Side-chain changes in a nanobody against Clostridium pyruvate kinase

The nanobody covers a helical stretch near the end of the target chain, together with neighbouring strands and loops. The target is pyruvate kinase from Clostridium, and the sequence shown may be a single domain of it. All structures and binding outcomes here are computed predictions, not experimental measurements.

Target sequence: MNNFTIDRIEGEYAVLETELGDFINIKKDLIDGKFNEGDILVKKGDRFKVDDVLTKNRREYIKNMMKGMWE

Starting nanobody: QLQLVESGGGLVQPGGSLRLSCEASGFVPGNSVNGWYRQAPGKQRELVAFILGDGDAEYADSVKGRFTISRDNAKNTVYLQMNSLRPEDTAIYYCAKMEISFGGGIPTEKAYWGKGTPVTVSS

Predicted starting complex, target first:
Amino acid sequence: MNNFTIDRIEGEYAVLETELGDFINIKKDLIDGKFNEGDILVKKGDRFKVDDVLTKNRREYIKNMMKGMWE
Amino acid sequence: QLQLVESGGGLVQPGGSLRLSCEASGFVPGNSVNGWYRQAPGKQRELVAFILGDGDAEYADSVKGRFTISRDNAKNTVYLQMNSLRPEDTAIYYCAKMEISFGGGIPTEKAYWGKGTPVTVSS
Repeated sequence: MNNFTIDRIEGEYAVLETELGDFINIKKDLIDGKFNEGDILVKKGDRFKVDDVLTKNRREYIKNMMKGMWE
Repeated sequence: QLQLVESGGGLVQPGGSLRLSCEASGFVPGNSVNGWYRQAPGKQRELVAFILGDGDAEYADSVKGRFTISRDNAKNTVYLQMNSLRPEDTAIYYCAKMEISFGGGIPTEKAYWGKGTPVTVSS
């Protein structure tokens, strides 16, 4: 289990959706660099970082869905 | 449980401006996409604009340069600033929130819609 989607930020915690659809909380200071809701994190040791390629691909998937879903 | 309430619609002359607001109440999941759609009489509902969690926004060609979508997460409110309004912008405007889950192998989506706010652009 290596990829996590940031579902939301609650105070000092980020709520992450796992690949199995479960949610876990981690402290925001364990995330390296800047991040936004919807970003995909990869775990490296006990820390997390945004995977720019996976995040971009997810964003494009969502954009195409929004353009095609309700027209 | 989640409710979306639009406001800010009304009657405006061509070339005028309106700012629509969409306030979410009840449980508000974090990871979602917010959008504005519109439906003119006798036509299908069409996409106007949407905004992603990182603030990236997309617009229908017919409104680019005239409309701006934005979001205030602290207020759970999404806005649509409509400038240079034209008669063809006349429609009922609906805000929407799309929740998408990528866990469990297959993405699942759930959409929430407001009841709509009418906008009329006429002399």

Residues are numbered sequentially along each chain, not by an antibody scheme. Each step mutates the parent, meaning the best binder so far, in its binding loops (CDRs).

1. F50D/G103L makes the nanobody less likely to bind, by the model. In the parent, CDR2 residue F50 rests against target K63, M66 and K67, while G103 in CDR3 only grazes target residues 17–21. The variant cannot be placed reliably on the target, so lost aromatic packing is only a possible explanation.

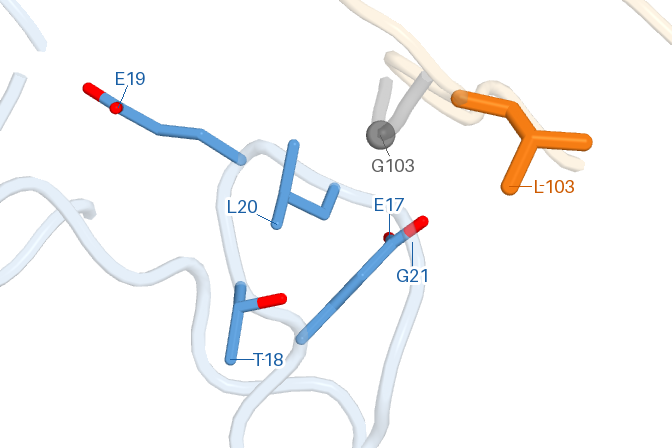
G103L is shown beside target E17 to G21, with the old residue gray, the new one orange and the target blue. In every panel, a dashed line is a polar contact in that particular model; the text follows the consensus of the predictions, so the two can differ.

2. With G103L/A111I, predicted binding is about unchanged, and the parent stays. L103 reaches target L20, and position 111 trades target W70 for M69. Since leucine at 103 is tolerated here, F50D looks the likelier cause of the decline in step 1.

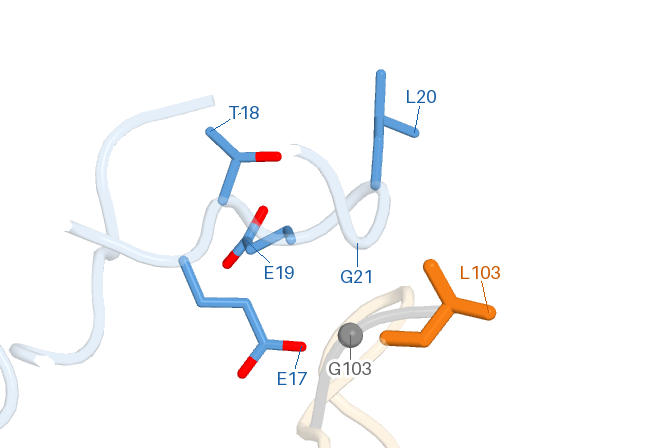
G103L is shown with target E17, T18, E19, L20 and G21.

3. M98I/G104K is about as likely to bind as the parent, by the model, and is not kept. I98 holds target M66 and M69, but it and binder Y37 and W113 all lose target W70. K104 preserves the backbone hydrogen bond to target E19 and adds packing against L20. These changes may offset each other, or each may matter little.

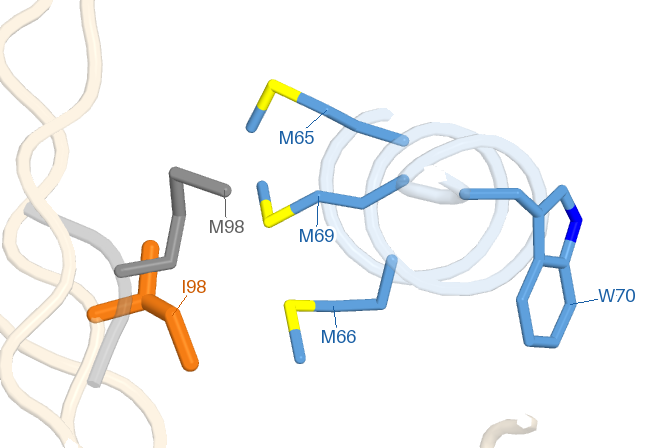
M98I is shown with target M65, M66, M69 and W70.

4. N31I/G104R leaves the modelled chance of binding much the same, so the parent stands. In CDR1, I31 exchanges packing on target D7 for T5 and G38, while binder F27 and P29 settle against target R8 and F23. R104 makes the same contacts as lysine did. Added contacts do not necessarily improve a design.

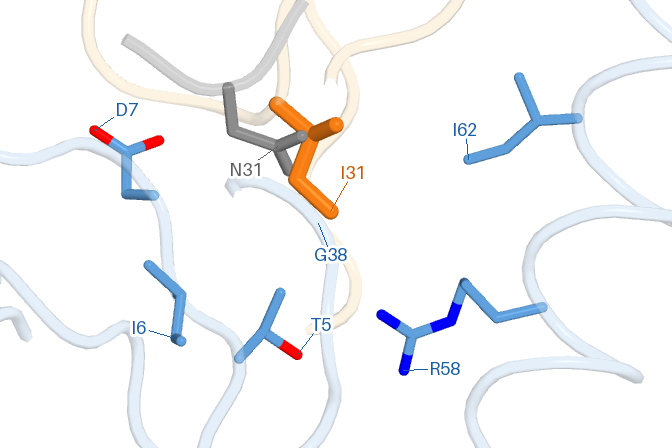
N31I is shown near target T5, D7 and G38.

5. G53E/S101R is more likely to bind, by the model, and becomes the parent. Where glycine made little contact, E53 lies against target E37 and G38 and forms a salt bridge with R58. R101 replaces serine's hydrogen bond to target E17 with a salt bridge, and also reaches target F23 and the backbone of G21. Both mutations pair opposite charges, and either could account for the gain.

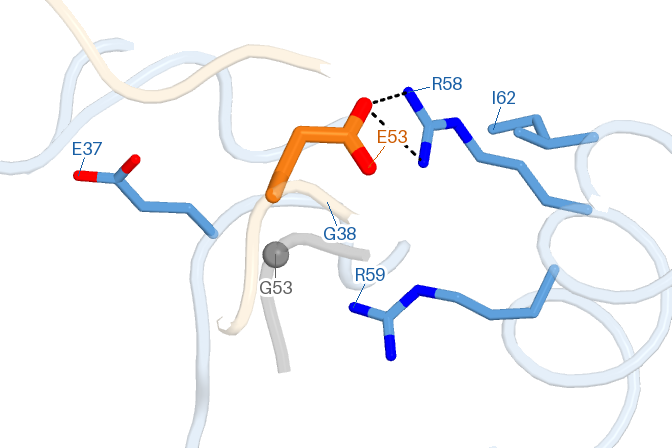
G53E is shown near target E37, G38 and R58.

6. N34S/L52R/I100T/G103A makes no clear difference to predicted binding and is set aside. R52 hydrogen-bonds to the backbone of target R59, but brings two positive charges together. T100 gives up hydrophobic contact with target I62 and M65 for a hydrogen bond to R58. A103 loses a backbone bond to target E17, and position 34 remains peripheral. Gains and losses may cancel.

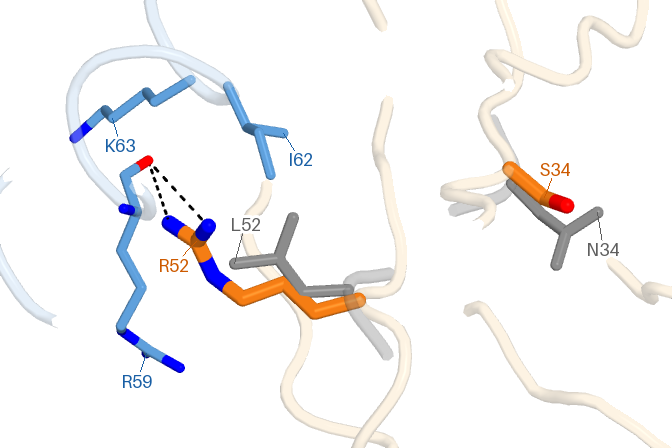
L52R and N34S are shown with target R59, I62 and K63.

7. The model rates E53G/M98F/E109M/A111E more likely to bind, and all four mutations carry forward. F98 covers target M66 and M69, where methionine met M65 and M66. M109 drops glutamate's hydrogen bond to target Y61 and lies against M65 and M69, while binder E111 makes scant contact. Nonpolar side chains plausibly suit this methionine patch. The gain comes despite losing the salt bridge from position 53, so that bridge appears dispensable.

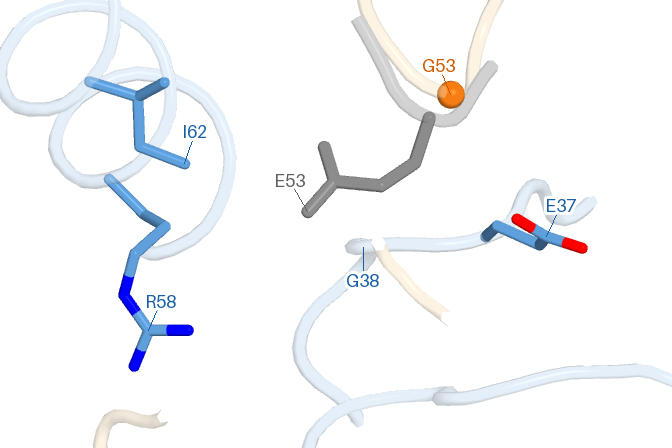
E53G is shown with target E37, G38, R58 and I62.

8. L52E/F98L is far less likely to bind, by the model. E52 gains a salt bridge with target R59 but loses leucine's packing along R59 and K63. L98 still touches target M66 and M69, with a smaller surface than phenylalanine. The charge pair may not repay the reduced packing, though the two mutations cannot be separated.

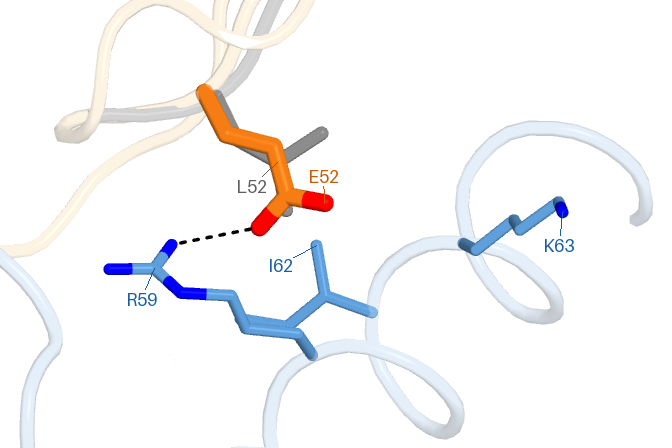
L52E is shown with target R59, I62 and K63.

9. After V33Y/D54Y/F98V/F102E, the modelled likelihood of binding falls sharply. F102 sat against target R58, Y61 and I62; glutamate pairs with R58 but leaves the other two. Y54 forfeits the salt bridge to target R59, Y33 moves from target M66 to R58 and I62, and V98 offers the methionines a smaller side chain. Losing the rings at 98 and 102 is a plausible cause.

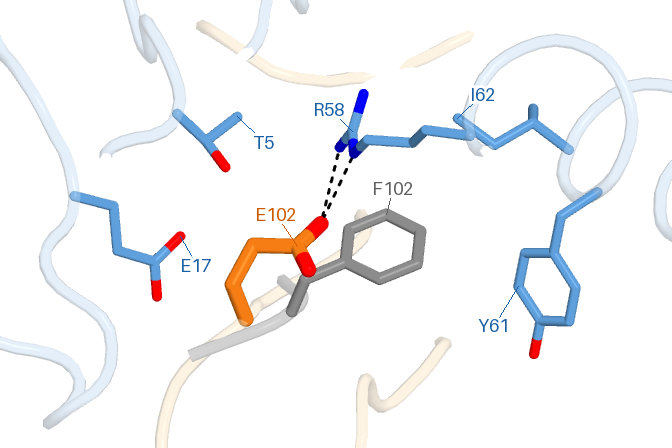
F102E is shown with target T5, E17, R58, Y61 and I62.

10. N31S/F50P/F102V/G105N gives a design that the model finds less likely to bind. P50 retains target M66 but loses K63, and V102 scarcely reaches the site phenylalanine filled. S31 swaps contact with target D7 for a hydrogen bond to R58, while position 105 stays out of steady contact. Lost aromatic packing again fits the result.

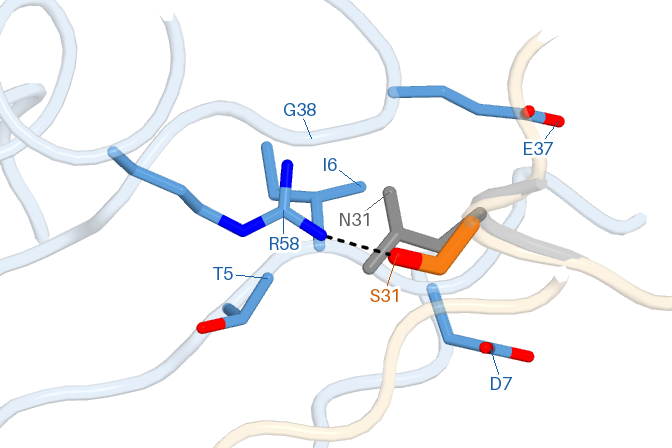
N31S is shown near target D7, G38 and R58.

11. With G30S/V33Y, binding is predicted to be less likely. S30 gains contact with target R8, and Y33 touches target I62 as well as M66, while binder D54 stops packing against target R59. These contacts do not readily explain the decline.

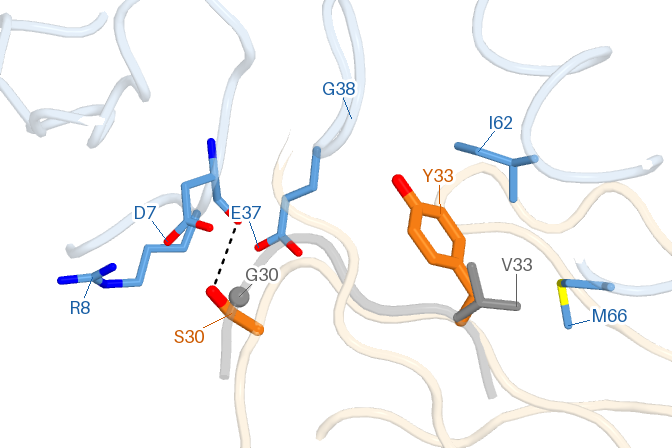
G30S and V33Y are shown near target D7, R8, I62 and M66.

12. G30K/F50V/G53W/F102K leaves the nanobody far less likely to bind, by the model. V50 loses target K63, and K102 keeps backbone bonding but none of the ring's packing. Bulky W53 spreads over target E37, G38, R59 and I62, while binder K30 finds no steady partner. The whole binder shifts, making the loss hard to assign to any one mutation.

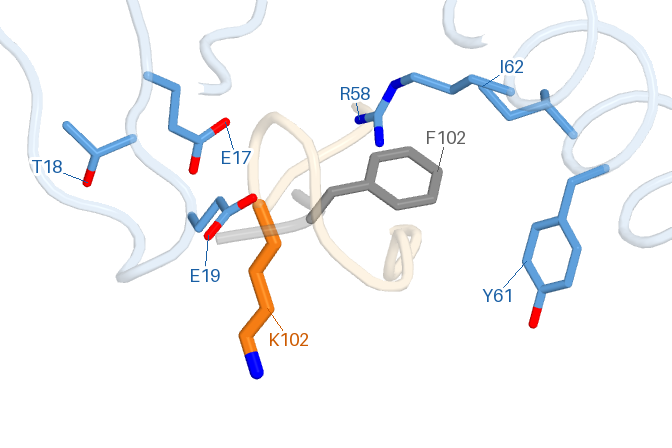
F102K is shown near target E17, R58, Y61 and I62.

13. G53K/D54N/R101H/G104D lowers the predicted likelihood of binding. H101 loses arginine's contacts with target D7, E17 and F23. N54 cannot form the salt bridge to target R59, and D104 loses the backbone bond to target E19, perhaps repelled by that acidic region. A new salt bridge from K53 to target D7 apparently does not compensate.

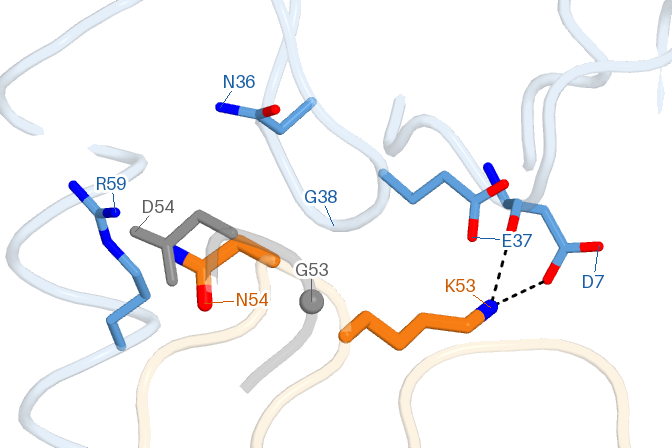
D54N and G53K are shown near target D7, N36, E37 and R59.

14. By the model, F98V/R101E/G103T/G104N is far less likely to bind. E101 puts a negative charge beside target E17, where arginine was complementary. Binder positions 102 to 104 lose their backbone hydrogen bonds to target E17 and E19, suggesting that repulsion helps loosen this part of CDR3. V98 keeps its methionine partners, but its smaller size may contribute.

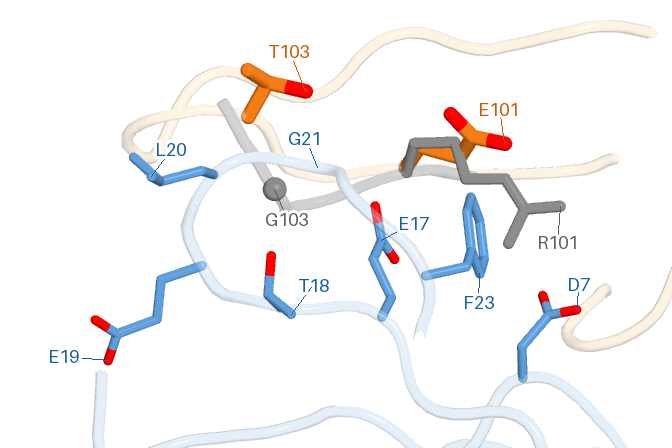
G103T and R101E are shown near target D7, E17, E19 and F23.

15. N31V/F102W is far more likely to bind, by the model, and becomes the parent. W102 keeps phenylalanine's contacts with target E17, R58, Y61 and I62 and extends to T5. V31 leaves target D7 for G38, while binder F27, P29 and G30 engage target R8, F23 and D7. A similar CDR1 arrangement brought no gain in step 4, which points toward the larger ring without isolating its effect.

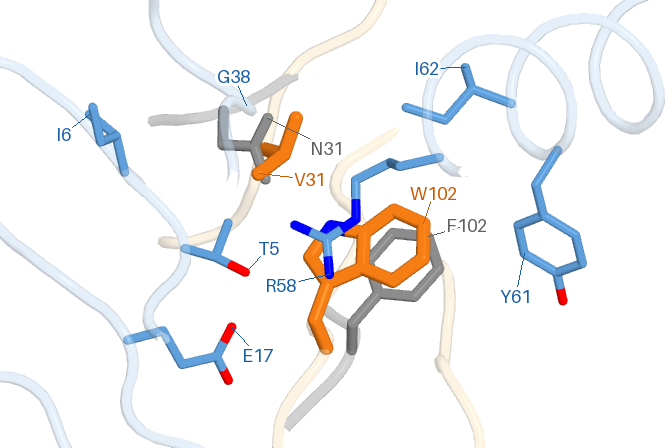
F102W and N31V are shown near target T5, G38, R58, Y61 and I62.

16. E58Y/G104T makes binding less likely in the model, and the parent stays. Binder E58 formed salt bridges with target K63 and K67, whereas tyrosine only leans on K67. T104 makes the same contacts as the tolerated lysine and arginine, so the lost charge pairs are the likelier cause.

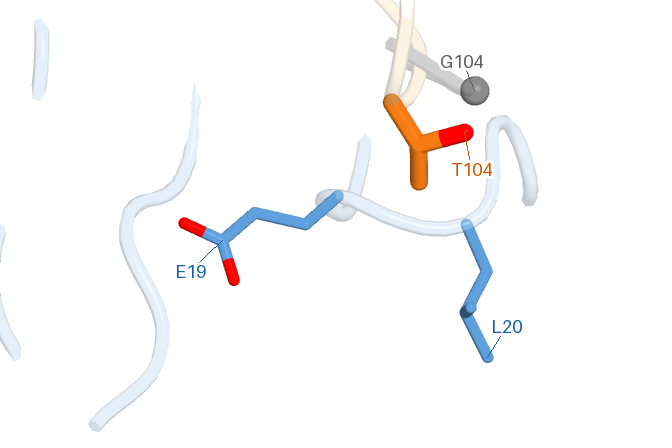
G104T is shown with target E19 and L20.

The best design comes from step 15. It carries N31V/M98F/S101R/F102W/E109M/A111E relative to the start and is far more likely to bind, by the model, with a confidently predicted interface.

Final nanobody: QLQLVESGGGLVQPGGSLRLSCEASGFVPGVSVNGWYRQAPGKQRELVAFILGDGDAEYADSVKGRFTISRDNAKNTVYLQMNSLRPEDTAIYYCAKFEIRWGGGIPTMKEYWGKGTPVTVSS

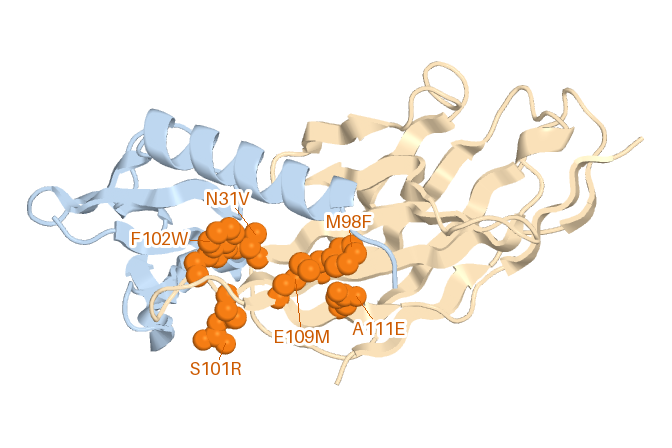
The final complex is shown with the target pale blue, the binder pale orange and side chains that differ from the start as orange spheres.

Against this target, the predictions favor large nonpolar side chains along the helix. Binder W102 fits against target R58, Y61 and I62 and reaches T5, binder F98 and M109 cover target M65, M66 and M69, and binder F50 rests on target K63 and M66. Around this core they favor complementary charge: arginine at 101 facing target E17, and acids at 54, 56 and 58 facing target R59, K63 and K67. Glycines at 103 and 104 bond through their backbones to target E17 and E19, although both positions tolerate some substitutions.

The predictions argue against replacing the rings at 50 and 102 with small or charged residues, shrinking F98, placing acids at 52 or 101, introducing tyrosine at 33, and removing the acids at 54 and 58. Because every step combines mutations, these preferences remain inferences, firmest where several variants agree.